# Designing a minibinder against a Chloroflexota monooxygenase

The target is a monooxygenase from Chloroflexota.

Target sequence: MIAALVLFGNGDGMPQSDAVSRFETTAPNYRGRAGLHAKAYIYAEDGADLGGFYLWESREAAEAVYTDEWKAKAATLYGTPPDIRYFDVPVFIDNLSPTKEAR

Starting binder: NISKEEKREIKRVLYKVEGLLIMIGFDDGYNKEFKEALIKELEEIAEKSPKARKMLEKVIKKLKELPNLKGDEAFAYMVEIKKIIEDYLKKN

Modelled complex:
Amino acid sequence: MIAALVLFGNGDGMPQSDAVSRFETTAPNYRGRAGLHAKAYIYAEDGADLGGFYLWESREAAEAVYTDEWKAKAATLYGTPPDIRYFDVPVFIDNLSPTKEAR
Amino acid sequence: NISKEEKREIKRVLYKVEGLLIMIGFDDGYNKEFKEALIKELEEIAEKSPKARKMLEKVIKKLKELPNLKGDEAFAYMVEIKKIIEDYLKKN
């Protein structure tokens, strides 16, 4: 399992409430997506960045999405390239699982 | 020129257009139902907002001309739509 932190600069100062409209538009594409365990849409506390925190099954699953073409299109869309950071996830605890509350 | 509320509604639509760009350009497809819902929302705003109507009708027309496009061609067409809305918001 690998985590990816994908951040875009928020140079135009988009408020979180407006960013949510964009996030909700894209959210259906990630529901049930193969190789994606979880995604959190994120907005920096100081408003300087926004993006996503992803839990991917593998680096290959993540890189199939974060291609050079994807980065170029994202840069066209947001005016700057995305900042992508990868983290190995050797230990994972999921308290939000859809499994019932029985432990 | 346009009210603060009208400007916020148009910005919300701009962010939905950006979301559609992501679906078209990055995932080899798009949600047709979402595009149709977006067109309906644009039509509602155009009906309520005489000053923005001409710009919004241009956007609606372009969205209707994009029923089954995929890949780079669809992405480029949607970037053009995004620019129309952005340019309007800068001037108003």

All structures and changes in binding described here are computed predictions, with no measurement behind them.

## Helix 1 and the target's Arg22

The first variant, Y15F/G19D, leaves predicted binding about where it was. Both edits lie in the binder's first helix. Asp19 forms a salt bridge with the target's Arg22, which glycine only grazed, while Phe15 trades the target's Met14 for Ser21. The binder also shifts, losing salt bridges from its Arg8 and Asp27, so gains and losses may cancel. The starting design stays.

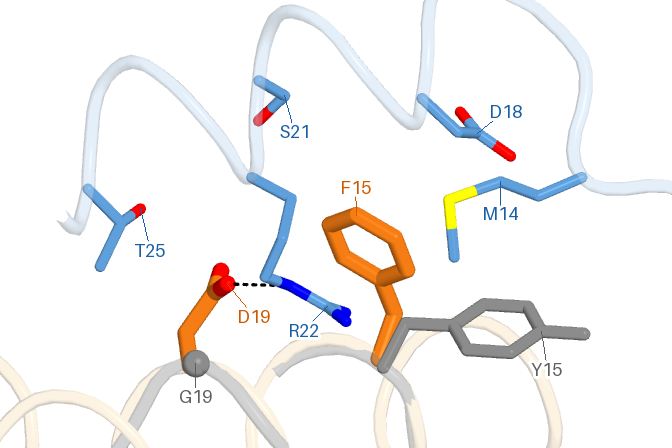
Y15F/G19D near target Met14, Asp18, Ser21 and Arg22, with the old binder laid onto the new pose, old side chains in gray, new ones in orange and target residues in blue. Throughout, dashed lines are the polar contacts of just the one model drawn; the discussion ignores those that don't recur across predictions.

G19D/L21M is predicted to improve binding. Asp19 again pairs with the target's Arg22, and Met21 rests against the target's Leu77 as leucine did. The same salt bridges are lost as the binder shifts, but the retained Tyr15 gains a backbone hydrogen bond with Arg22. An acid beside that arginine plausibly helps, though neither edit is tested alone. This variant becomes the current lead.

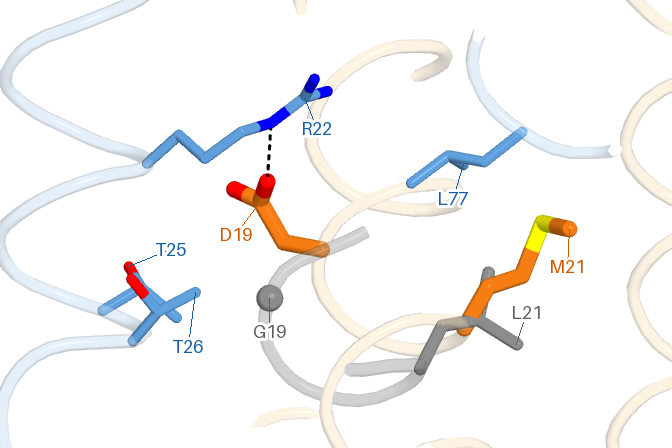
G19D/L21M with target Arg22, Thr25, Thr26 and Leu77.

With Y15F/E18Q, the modelled interface is essentially unchanged. Phe15 keeps tyrosine's contacts and adds the target's Pro15, so the hydroxyl seems dispensable. Gln18 replaces glutamate's salt bridge to the target's Arg22 with hydrogen bonds to that residue and the target's Asp12. The binder's Arg12 loses its salt bridge with the target's Asp18. Neither edit is kept.

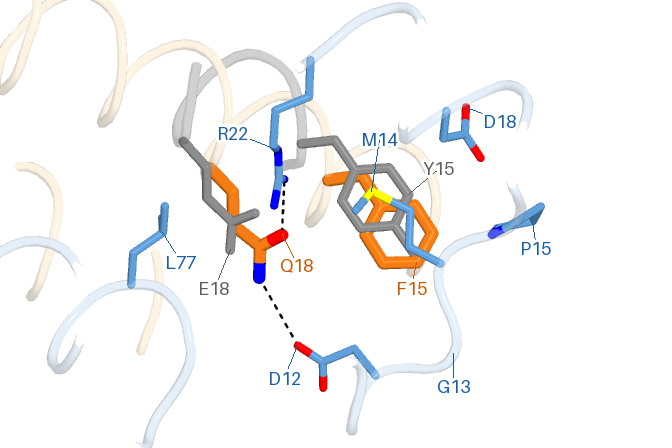
Y15F/E18Q among target Asp12, Met14, Pro15, Asp18, Arg22 and Leu77.

## Helix 1 and its neighbours in the binder

F26G/K82I is predicted to impair binding severely, and no reliable bound arrangement emerges. In the lead, the binder's Phe26 lies against the target's Trp70 and Lys73, whereas its Lys82, in helix 4, hardly reaches the target. Removing the ring is the likelier cause, since glycine offers no side chain and tends to destabilize helices, but the edits are not separated.

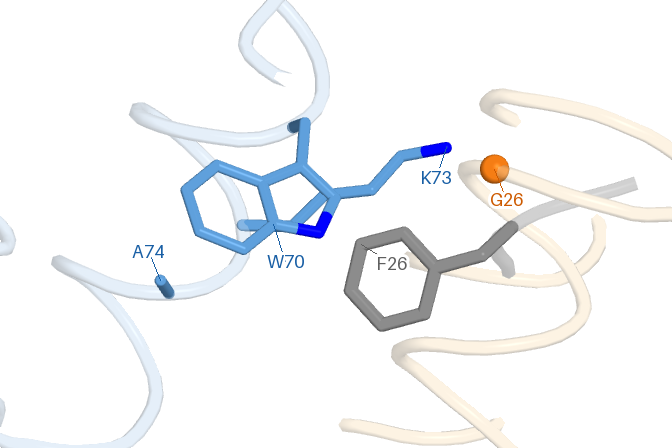
F26G beside target Trp70, Lys73 and Ala74.

The modelled interface deteriorates with G25S/F34W. The binder's Gly25 made a backbone hydrogen bond with the target's Lys73, which serine only brushes. Trp34, in helix 2, meets the target's Thr25 as phenylalanine did. The binder shifts, drawing its Phe26 off Lys73 and toward the target's Asn29. Either added bulk could be responsible, and both edits are dropped.

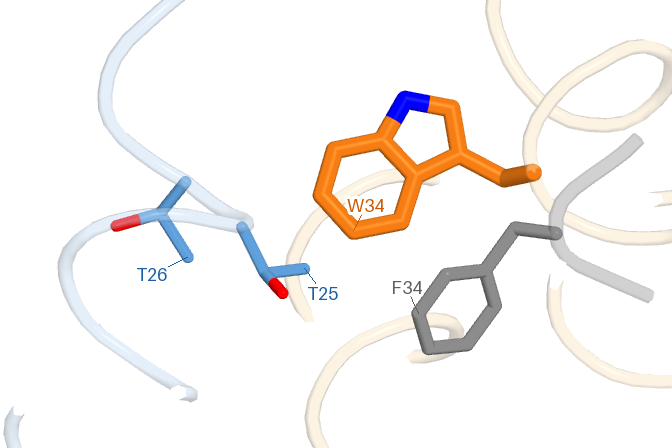
F34W near target Thr25 and Thr26.

E18Q alone makes no appreciable difference to predicted binding. Gln18 hydrogen-bonds to the target's Arg22 and still lies against its Leu77. A neutral polar group can apparently replace the charge, perhaps because the binder's Asp19 already supplies one. The lead keeps glutamate.

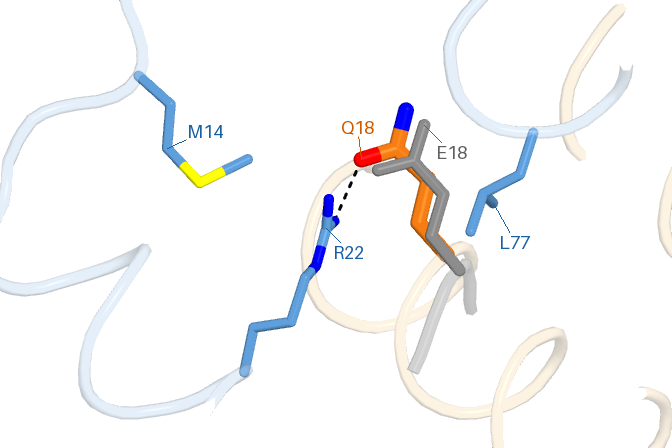
E18Q with target Met14, Arg22 and Leu77.

D28M/F34V is predicted to impair binding. The binder's Asp28, in the loop after helix 1, had no stable contact with the target, while its Phe34 covered the target's Thr25. Valine may be too short for that role, or the loop may depend on aspartate. The variant cannot be placed with confidence, leaving the cause open, and it is discarded.

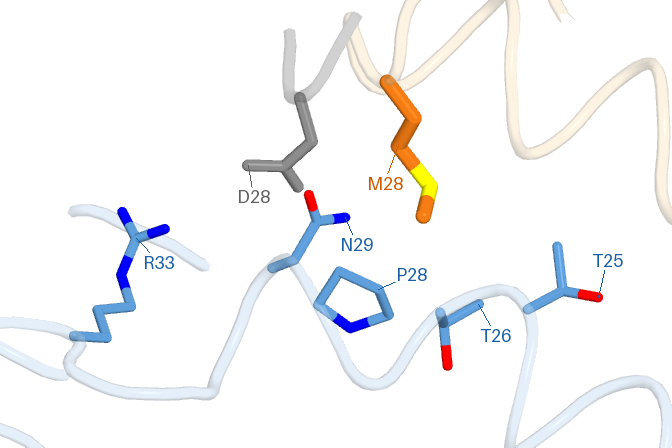
D28M near target Thr25, Thr26, Pro28, Asn29 and Arg33.

Under E18A/F26Y the modelled interface deteriorates sharply, with no dependable docked structure. Alanine cannot reproduce Glu18's salt bridge to the target's Arg22, and Tyr26 adds a hydroxyl to a ring that sat against the target's Trp70 and Lys73. Losing a polar partner or crowding a snug site could each be costly.

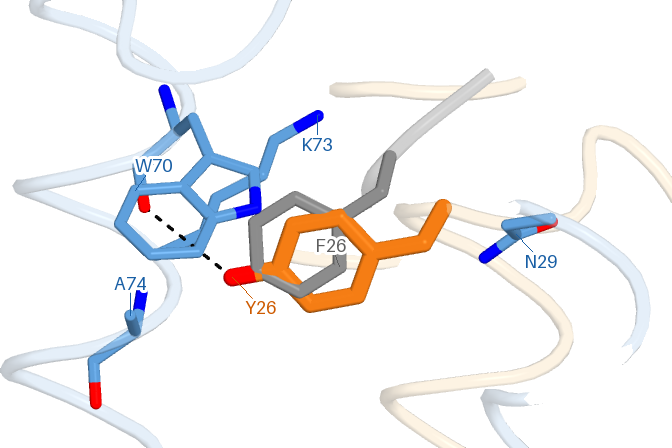
F26Y with target Asn29, Trp70, Lys73 and Ala74.

For D19W/V79Q, the prediction is greatly impaired binding and an uncertain placement. Tryptophan puts a large neutral ring where the binder's Asp19 paired with the target's Arg22. Glutamine makes position 79, in helix 4, polar where valine touched the target's Thr76. Either could disrupt the fit, and the lead stands.

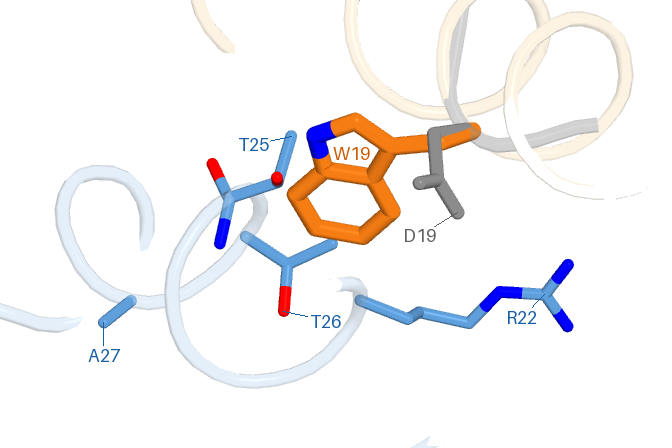
D19W near target Arg22, Thr25, Thr26 and Ala27, with the variant laid onto the earlier design's pose.

## Around the target's Thr25 and Asn29

D27Q is predicted to improve binding. In the lead, this loop aspartate has no lasting contact with the target. Glutamine hydrogen-bonds to the backbone of the target's Thr25 and to Asn29, against which it also rests. Its extra length and its ability to donate hydrogen bonds probably account for the gain, and the edit is carried forward.

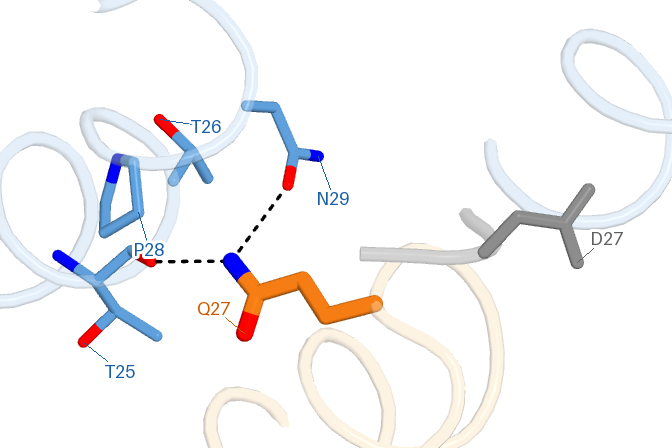
D27Q beside target Thr25, Thr26, Pro28 and Asn29.

E18R/G25A causes the modelled interface to deteriorate. Arg18 finds a salt bridge with the target's Asp12 but gives up the target's Arg22 and Leu77. The binder's Tyr15 and Asp19 also lose their bonds to Arg22, possibly because a like charge displaces it, and Gln27 loses its hydrogen bond to the target's Asn29. Ala25, like serine before it, forfeits the backbone bond to the target's Lys73. Some new contacts elsewhere do not compensate, and the variant is set aside.

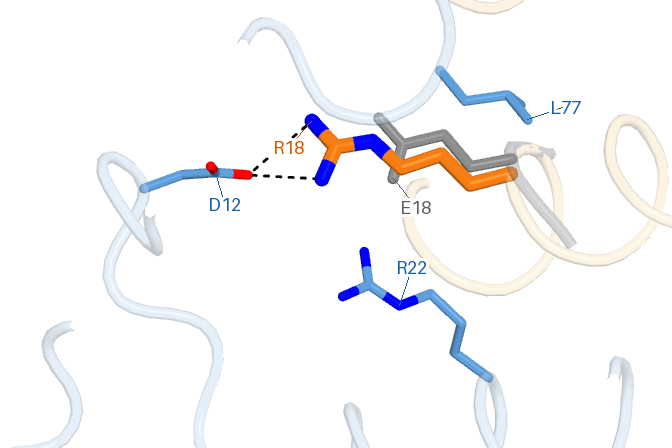
E18R with target Asp12, Arg22 and Leu77.

The modelled interface improves with M23L, which joins the lead. Leucine in helix 1 touches the target's Thr25 just as methionine did, so the differences lie elsewhere. The binder's Tyr15, Phe26 and Gln27 gain contact with the target's Pro15, Ala74 and Thr26, respectively, and its Asp72 moves clear of the like-charged target Glu69. Gln27 loses its earlier hydrogen bonds, which evidently are not essential. The shorter, branched side chain may let the helix settle more closely.

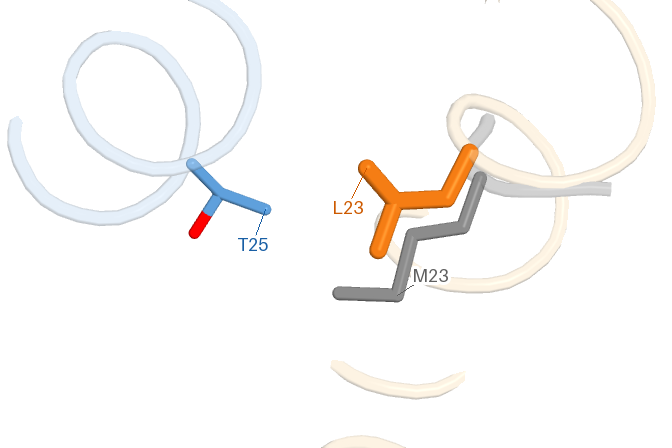
M23L against target Thr25.

## Along helix 1, from the target's Asp18 to Trp70

R12F/V79A is predicted to impair binding substantially and is not kept. Before and after, binder positions 12 and 79 only skim the target's Asp18 and Thr76, respectively. The binder's Tyr15 slips off the target's Pro15, and its Asp72 again nears the target's Glu69. Losing a positive charge near Asp18 may matter, but these small contact changes do not explain so large a drop.

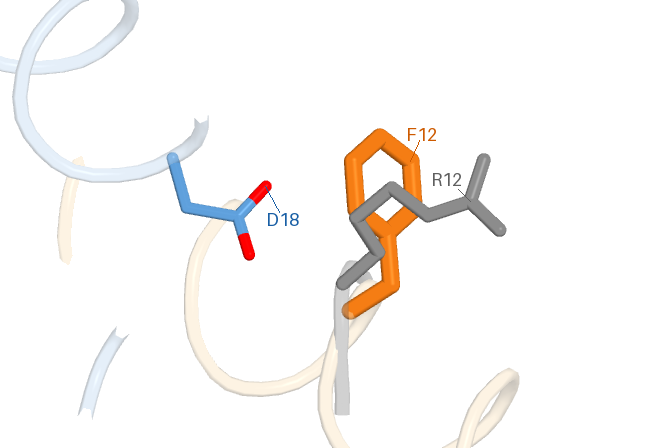
R12F beside target Asp18.

With E18Q/F26M, binding is predicted to improve. Gln18 hydrogen-bonds to the target's Arg22 and stays on Leu77. Met26 meets the same target residues as phenylalanine, Trp70, Lys73 and Ala74, although the binder's Asp72 returns close to the target's Glu69. Because E18Q alone was neutral in an earlier lead, a better fit by the flexible methionine is a reasonable inference, though F26M is never tested alone. Both edits enter the current lead.

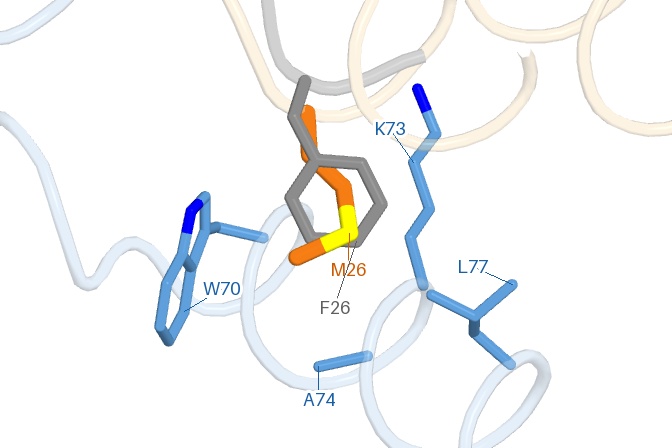
F26M against target Trp70, Lys73, Ala74 and Leu77.

Q18M makes the modelled interface deteriorate markedly. Methionine still touches the target's Leu77 but loses the hydrogen bond to Arg22. The binder's Tyr15 also loses its backbone bond with Arg22 and its contact with the target's Pro15. This single edit suggests that position 18 needs a good hydrogen-bond acceptor to hold Arg22, consistent with the variants carrying glutamate, alanine and arginine there. Gln18 stays.

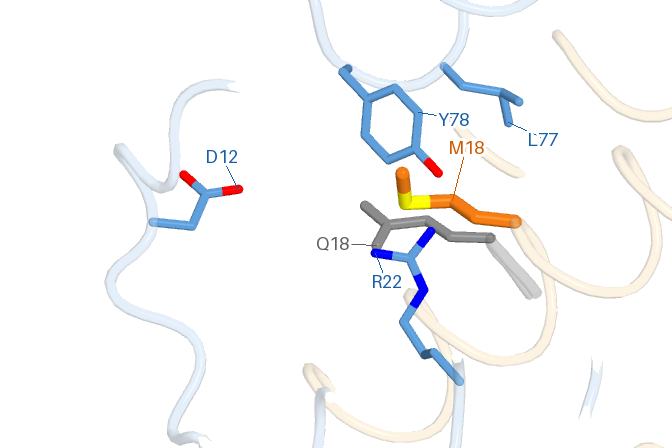
Q18M with target Asp12, Arg22, Leu77 and Tyr78.

## Binder positions away from the target

Y30F/E36K has little effect on predicted binding. Neither binder position, 30 in the loop or 36 in helix 2, holds a contact with the target before or after, which probably explains why even a charge reversal is tolerated. The lead is retained.

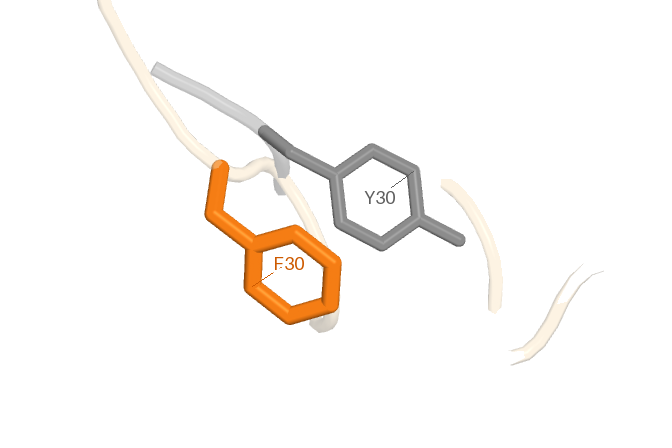
Y30F, with no target residue close enough to be drawn.

With Y88F, the modelled interface holds steady. The edit removes a hydroxyl from the binder's helix 4, where neither ring engages the target, and it is not adopted.

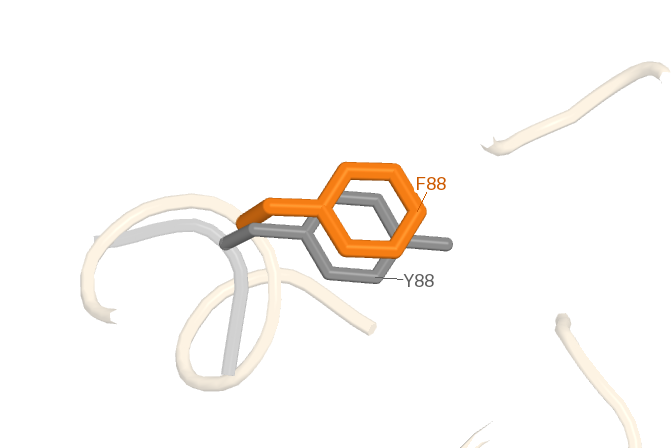
Y88F, with no target residue near enough to show.

## What this target wants from a binder

The best design overall carries E18Q/G19D/L21M/M23L/F26M/D27Q and is predicted to bind far better than the starting binder.

Final binder: NISKEEKREIKRVLYKVQDLMILIGMQDGYNKEFKEALIKELEEIAEKSPKARKMLEKVIKKLKELPNLKGDEAFAYMVEIKKIIEDYLKKN

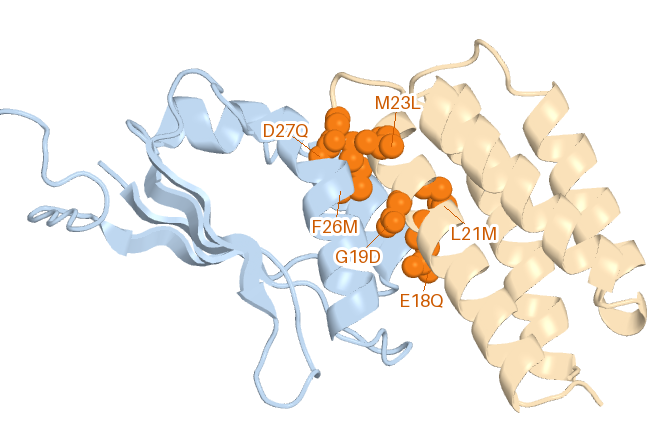
The whole final complex, with the target in pale blue, the binder in pale orange and side chains that differ from the start as orange spheres.

The predictions favor an interface carried by the binder's first helix, with polar partners gathered around the target's Arg22: glutamine or glutamate at 18, aspartate at 19, and a backbone hydrogen bond involving the aromatic residue at 15. Nearby, the binder's Arg12 pairs with the target's Asp18.

Further along, they favor nonpolar side chains: Met21 and Ile22 on the target's Leu77, Leu23 and Phe34 on its Thr25, and Met26 against its Trp70, Lys73 and Ala74. Glycine at binder position 25 preserves a backbone bond to Lys73, and glutamine at 27 reaches the target's Thr26 and Asn29. From helix 4, the binder's Asp72 and Phe75 also engage Lys73.

The clearest thing to avoid is a nonpolar residue at binder position 18. Paired edits, where blame is less certain, also argue against arginine at 18, tryptophan at 19, any side chain at 25, glycine or tyrosine at 26, and replacing Arg12, Phe34 or Val79. The edits tried at 30, 36 and 88 offer no predicted gain.